Student: What are the two sequences?

Tutor: The target is the ribonuclease P protein component from a Candidatus Uhrbacteria bacterium: MVPKENRLRKREDFDRIWKQGRSRHGKLLGLRFAPNQDKVGRCGIMVGLKVSKRATRRNHLRRRIREALRREFLPILGAFDVIIMAHPQSAGASYVDIKKELAFLFGKAGLFKKSS

The starting binder is a nanobody, numbered sequentially rather than by an antibody scheme: DVQLVESGGGLVQPGGSLRLSCAASGRISSDDIFGWFRQAPGKAREFVVAITRRGTYTDAVSLEGRFTISRDNAKNTVYLQINSLRPEDTAVYYCASNKPDYDNYWFVPSSIDYWGQGTLVTVSS

The predicted pose of the binder on its target:
């Protein structure tokens, strides 16, 4: 599970990110992100019907994305709100593929904490 | 079962303006998402702007303020107003639409349900 303080929950935050944010695209996933005024990094995950019409398959993908975020990326995420969106091509993606793509996208978007 | 037909492209001078139209026909709902892409020669299609039931948005900050989307539900027509045209805006402009998906409003080429044929905008250098 993603820690509670690292979850995007409010409708208004999603709306702000969609209206004012920036995007970066990969083959399997995309990011939409915006700064969050020195709060901790927060993430939301969107897996739509175009990835799979089967809810169990969408939940499996969400779980893999969530686990990669929890283990690898949330500890080093800067003060950004980030929406992770699955492209249709991610339907069969492995955990390793997801982790690799997230690392590429977070780096490309400049979302990692600055070194102190 | 959706057809999109763009019009309004042409040759313009730098600093000029154009209004592109996208006539939609077939199974159209007010909840459908519409947007515009463009493709310059030798480049990938680039997202320009989308209009949804929740509002409008774009990825490209440099295009913001110059590119405005609007929709006329009575005519099933979507418009792209392009102001202060620059030579780098030269591209084929494509209308695109998606059926709504609560979990995913994102416009990327691989997720688009319906494409128009494109209309060419040329800005003289």
């Amino acid at each position: 599970m993603v820690p509670k303080e690292n979850r995007l929950r409010k409708r208004e935050d999603f709306d702000r990110i969609w209206k004012q944010g920036r995007s970066r695209h990969g083959k399997l996933l995309g990011l939409r992100f915006a700064p969050n005024q020195d709060k901790v990094g927060r993430c939301g995950i969107m897996v739509g019907l175009k990835v799979s019409k089967r809810a169990t398959r969408r939940n499996h993908l969400r779980r893999r994305i969530r686990e990669a975020l929890r283990r690898e990326f949330l500890p080093i995420l800067g003060a950004f709100d980030v929406i992770i969106m699955a492209h249709p091509q991610s339907a069969g993606a492995s955990y390793v593929d997801i982790k690799k793509e997230l690392a590429f996208l977070f780096g490309k978007a400049g979302l990692f904490k600055k070194s102190s | 079962d959706v057809q999109l037909v763009e019009s309004g492209g042409g040759l313009v001078q730098p600093g000029g303006s154009l209004r592109l139209s996208c006539a939609a026909s077939g199974r159209i709902s007010s909840d459908d998402i519409f947007g515009w892409f463009r493709q310059a020669p030798g480049k990938a299609r680039e997202f320009v702007v989308a209009i949804t039931r929740r509002g409008t948005y774009t990825d490209a900050v440099s295009l913001e303020g110059r590119f405005t989307i609007s929709r006329d539900n009575a005519k099933n027509t979507v418009y792209l107003q392009i102001n202060s045209l620059r030579p780098e805006d030269t591209a084929v402009y494509y209308c695109a639409s998606n059926k709504p998906d609560y979990d995913n409003y994102w416009f990327v080429p691989s997720s688009i349900d319906y494409w128009g044929q494109g209309t060419l905008v040329t800005v003289s250098s």

Student: Where does it sit?

Tutor: Its CDR2 loop (including positions 54–59) meets the target's helical D15 and W18 and strand residues S23 and R32. CDR3 (including 98–113) reaches from target W18 across H25, M85 and H87 to K50. All structures and binding outcomes here are computer predictions, not measurements. Each mutant is compared with the incumbent, the best design so far.

Student: What about Y to P at position 57 with T to I at position 58? Y57 lies against target W18, and T58 makes a backbone hydrogen bond to target R32.

Tutor: The mutant ranks worse and has no reliable pose. Proline may distort CDR2, but either mutation could be responsible.

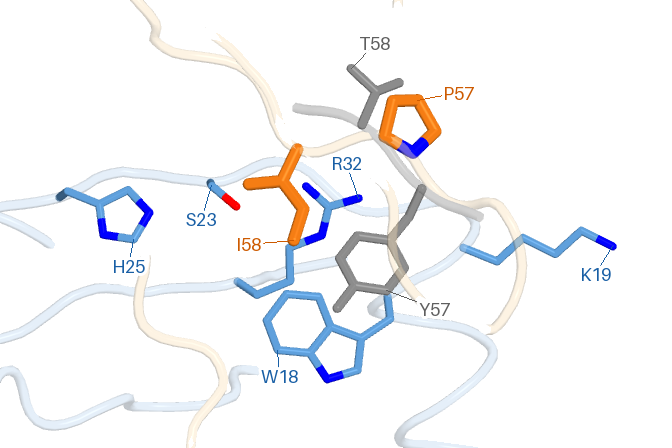
Y to P at position 57 and T to I at 58 near target W18 and R32, with old side chains gray, new ones orange and target residues blue. Throughout, dashed lines are the polar contacts of just the one model drawn; the text goes by what most predictions agree on, which may be fewer bonds.

Student: G to Y at position 55, and W to I at position 106? G55 has no lasting contact, while W106 spans target W18, S23, H25, G30, L31 and M85.

Tutor: Predicted affinity rises, giving a new incumbent. Y55 rests on target D15, W18 and K19, and I106 on M85 and H87. Binder Y105 now reaches W18, and N104 moves from M85 to M46. Added aromatic packing on the helix may outweigh the smaller footprint at 106.

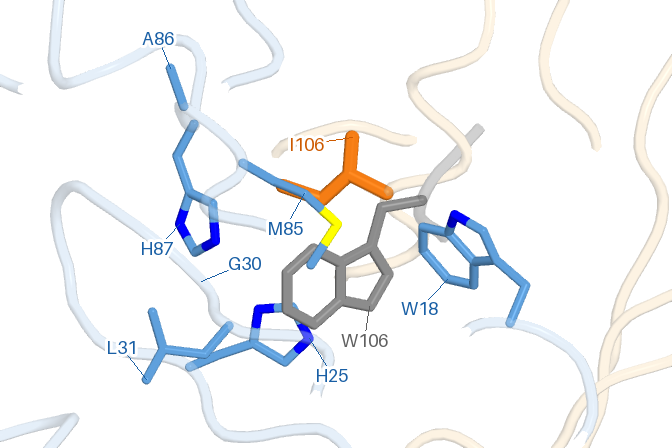
W to I at position 106, near target W18, H25, M85 and H87.

Student: Y to F at positions 57 and 105, both against target W18?

Tutor: That is predicted to be beneficial, and both are kept. The rings stay on W18, although binder N98 and S111 lose hydrogen bonds to target K50. Dropping hydroxyls plausibly suits a greasy patch.

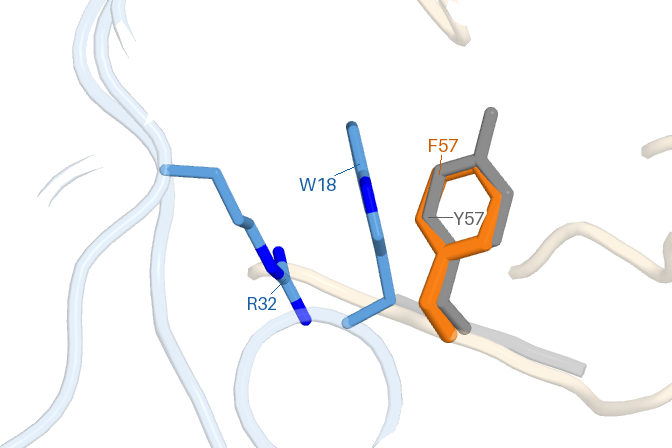
Y to F at position 57, beside target W18 and R32.

Student: N to S at position 104, which touches target M46, and F to Y at position 105, on W18?

Tutor: It is predicted to be neutral, so the incumbent stays. S104 only grazes target K50, while Y105 keeps W18. Neighbouring contacts are both gained and lost, perhaps cancelling out.

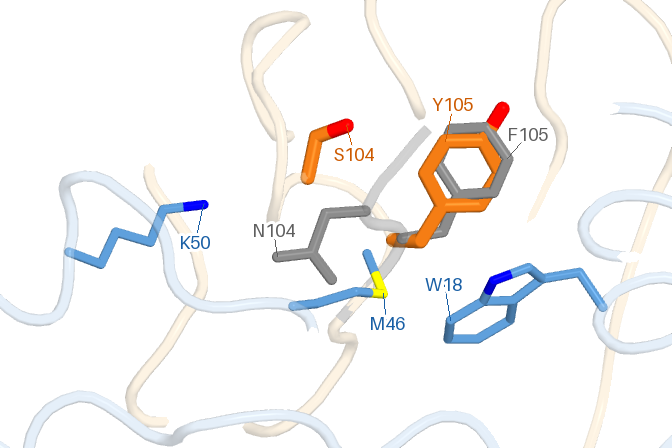
N to S at position 104 and F to Y at 105 near target W18, M46 and K50, with the old binder overlaid on the new pose.

Student: N to E at position 98, and K to R at position 99? N98 skims target K50, and K99 has no stable partner.

Tutor: Predicted affinity rises sharply, and this becomes the incumbent. E98 forms a salt bridge with K50, which R99 only brushes. Charge pairing is the likely reason, though the two mutations are never separated.

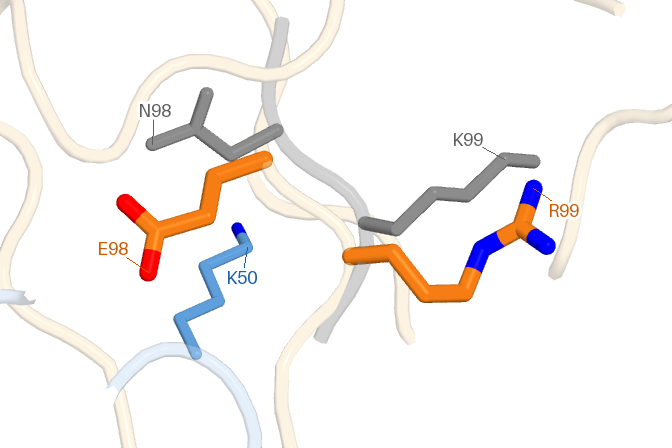
N to E at position 98 and K to R at 99, around target K50.

Student: D to G at position 59, and S to V at position 110? D59 contacts target R22 and S23, hydrogen bonding to the S23 backbone. S110 grazes target P88 and Q89.

Tutor: This ranks much worse, without a trustworthy pose. Glycine may remove an anchor on the target strand.

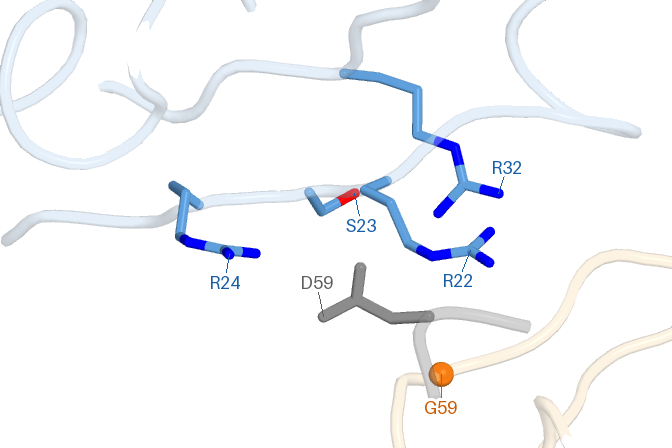
D to G at position 59, overlaid on the earlier pose near target R22, S23 and R32.

Student: D to V at position 59, that same strand contact, with F to W at position 105, on target W18?

Tutor: It is expected to hurt badly. W105 still meets W18, but V59 hardly reaches target R22, S23 or R32. Valine's side chain offers neither a hydrogen bond nor a charge, which probably matters here.

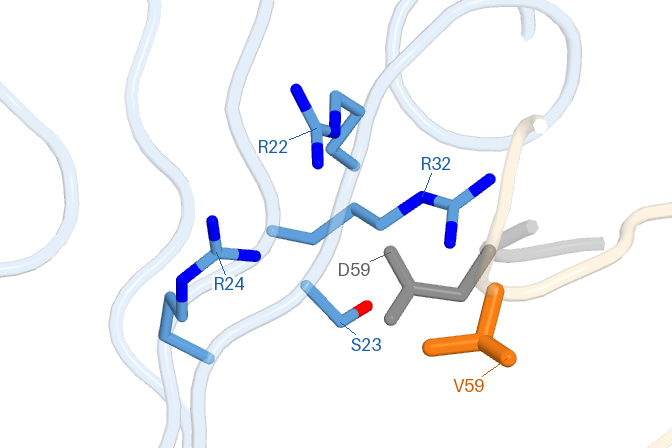
D to V at position 59, near target R22, S23 and R32.

Student: Y to D at position 55, which covers target D15, W18 and K19, and S to G at position 110, near P88 and Q89?

Tutor: Predicted affinity falls steeply. The pose shifts, D55 has no lasting contact, G110 skims target W18 and M46, and binder R54 loses its salt bridge to D15. Losing the ring and putting an acid near D15 could both contribute.

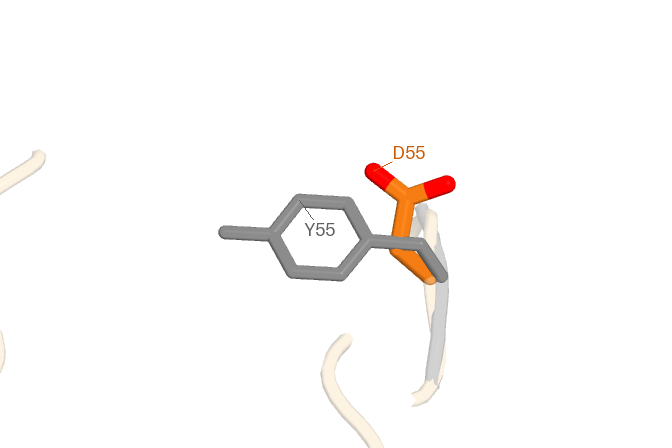
Y to D at position 55, with the old binder overlaid on the new pose and no target residue close enough to draw.

Student: F to S at position 57, on target W18, and N to I at position 104, on target M46?

Tutor: The pair is predicted to be strongly deleterious. S57 still touches W18 and hydrogen bonds to its backbone and to target R32, while I104 stays on M46. The new bonds may be a poor trade for a ring.

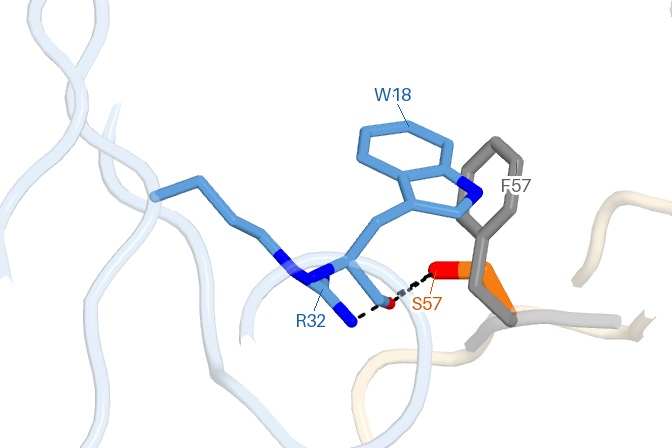
F to S at position 57, beside target W18 and R32.

Student: Y to E at position 55, on the target helix, and T to W at position 58, whose backbone bond is to target R32?

Tutor: It ranks far worse, and no dependable pose emerges. An acid near target D15 or crowding by tryptophan could explain it.

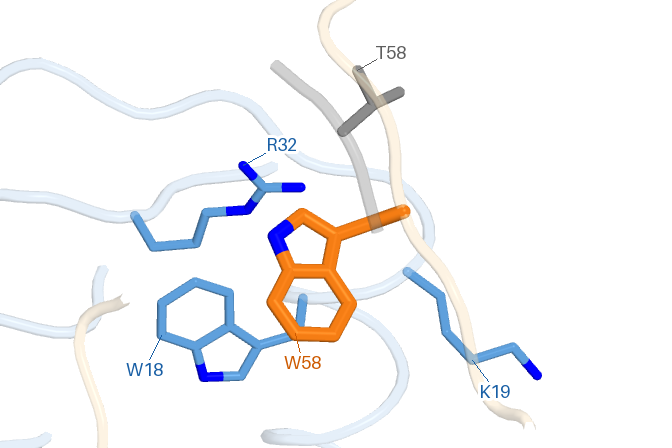
T to W at position 58, overlaid on the earlier pose near target W18, K19 and R32.

Student: V to Y at position 108, against target H25, and S to K at position 110, near P88 and Q89?

Tutor: Predicted affinity is about level, so neither is kept. Y108 adds target H87, K110 stays peripheral, and binder D103 pairs with target R11. This edge appears tolerant of larger side chains.

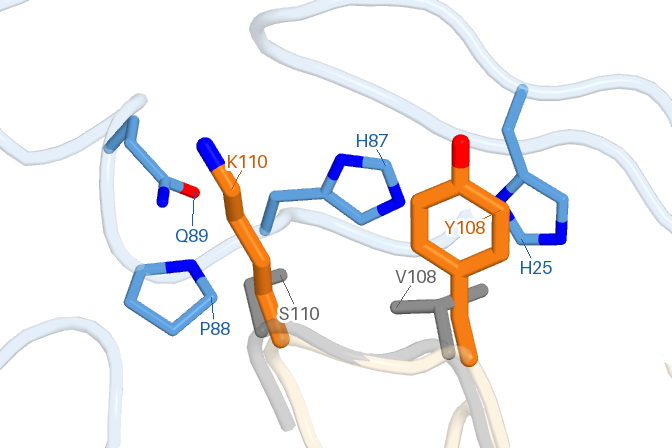
V to Y at position 108 and S to K at 110, near target H25, H87, P88 and Q89.

Student: Y to G at position 55, on the target helix, and N to D at position 104, on target M46?

Tutor: A large fall in affinity is predicted. G55 loses the helix contacts, while D104 remains on M46. The missing ring is a likely cause, though a charge against methionine may also cost.

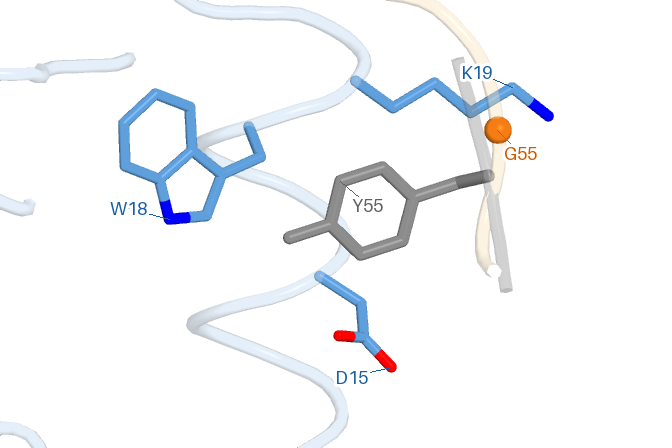
Y to G at position 55, near target D15, W18 and K19.

Student: E to D at position 98, and D to A at position 113? Both form salt bridges with target K50.

Tutor: That ranks much worse. D98 keeps its bridge, A113 loses contact, and binder I106 leaves target M85. K50 may favor two acidic partners, or glutamate's longer reach.

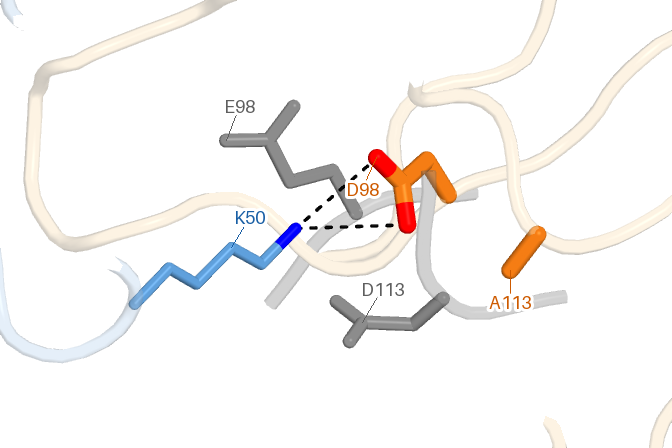
E to D at position 98 and D to A at 113, around target K50.

Student: Y to R at position 55, on the target helix, and D to N at position 59, on target R22 and S23?

Tutor: They are expected to hurt greatly, and the pose is uncertain. Losing a ring and an acid while adding positive charge may suit this basic surface poorly.

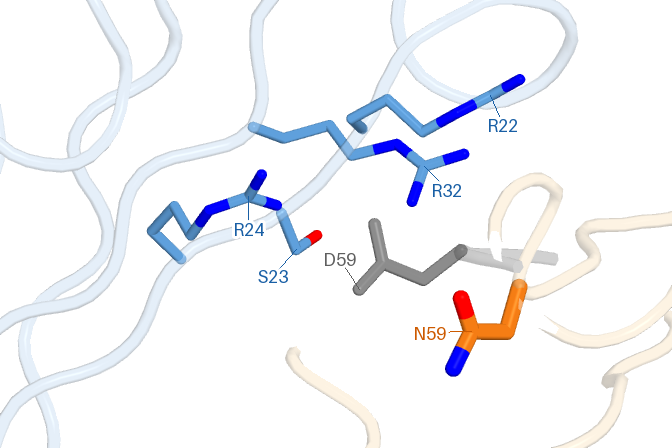
D to N at position 59, overlaid on the earlier pose near target R22, S23 and R32.

Student: D to Y at position 59, on that strand, and N to K at position 104, on target M46?

Tutor: Predicted affinity drops a long way. Y59 leans on target S23 and R32 without the backbone hydrogen bond, and K104 stays on M46. Bulk seems no substitute for aspartate, although the lysine could share the blame.

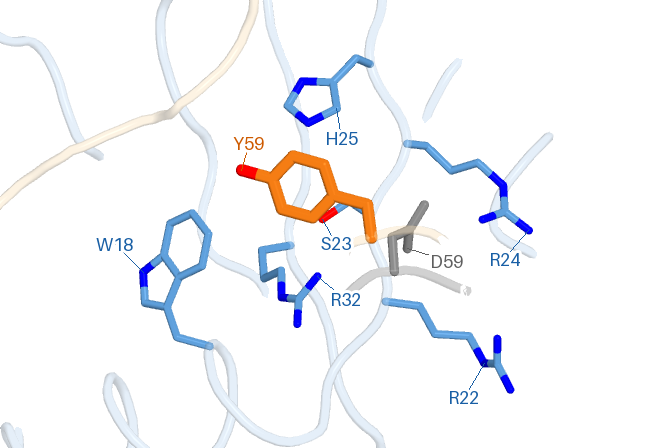
D to Y at position 59, near target R22, S23 and R32.

Student: T to N at position 56, which brushes target K19, and I to T at position 106, on target M85 and H87?

Tutor: This ranks worse. N56 remains marginal, and T106 keeps M85 but loses H87, suggesting that the larger, nonpolar isoleucine fits better.

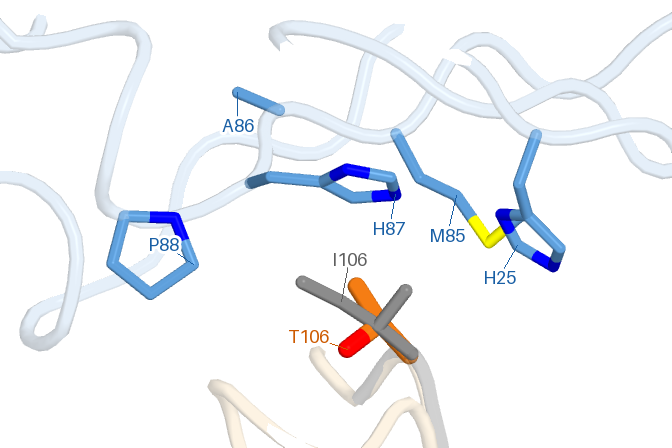
I to T at position 106, near target M85 and H87.

Student: F to L at position 57, on target W18, and N to L at position 104, on target M46?

Tutor: It is predicted to be highly deleterious. L57 keeps W18, L104 adds target V47 and G48, and binder Y55 loses D15. The contacts don't clearly explain so large a drop.

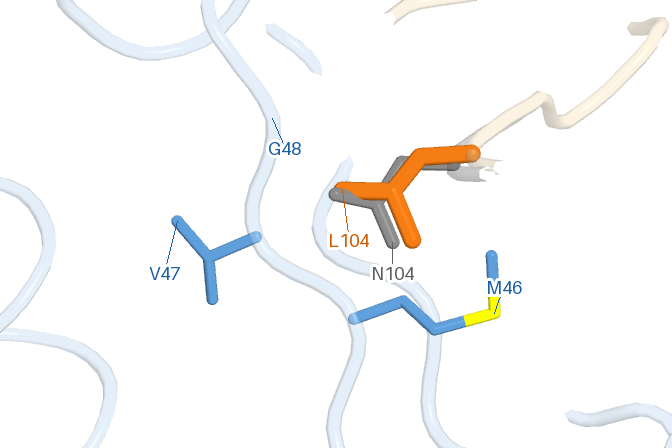
N to L at position 104, near target M46, V47 and G48.

Student: Y to Q at position 55, on target D15, W18 and K19, and N to Y at position 104, on M46?

Tutor: Predicted affinity falls. Y104 keeps M46, and Q55 touches D15 and hydrogen bonds to its backbone but gives up W18 and K19. That bond may only partly replace the ring's packing.

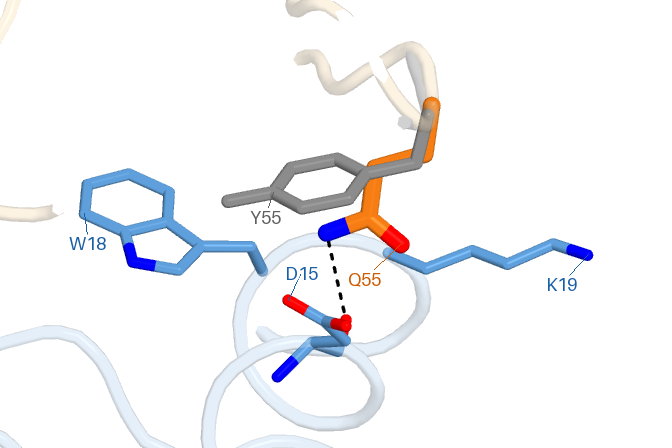
Y to Q at position 55, near target D15, W18 and K19.

Student: Which design is best overall?

Tutor: The one carrying Y55, F57, E98, R99, F105 and I106, which ranks far better than the start and has a confidently predicted interface: DVQLVESGGGLVQPGGSLRLSCAASGRISSDDIFGWFRQAPGKAREFVVAITRRYTFTDAVSLEGRFTISRDNAKNTVYLQINSLRPEDTAVYYCASERPDYDNFIFVPSSIDYWGQGTLVTVSS

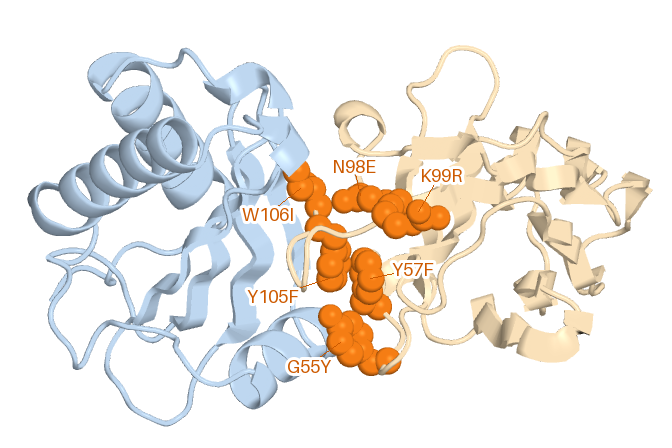
The final complex, with the target pale blue, the binder pale orange and side chains that differ from the start as orange spheres.

Student: So what does this target want?

Tutor: The predictions favor aromatic rings at binder positions 55, 57 and 105 around target W18, and isoleucine at 106 against target M85 and H87. They favor acids at 98 and 113 for target K50, and aspartate at 59 for the R22–S23 strand. Binder R54 and T58 hold on to target D15 and R32, while 108 and 110 look more permissive.

Mutants that remove the ring at 55 or 57, or replace D59 or T58, all rank worse, as do those with bulky or charged residues at 104. Avoid these, remembering that the mutations come in pairs, so each position's share is an inference.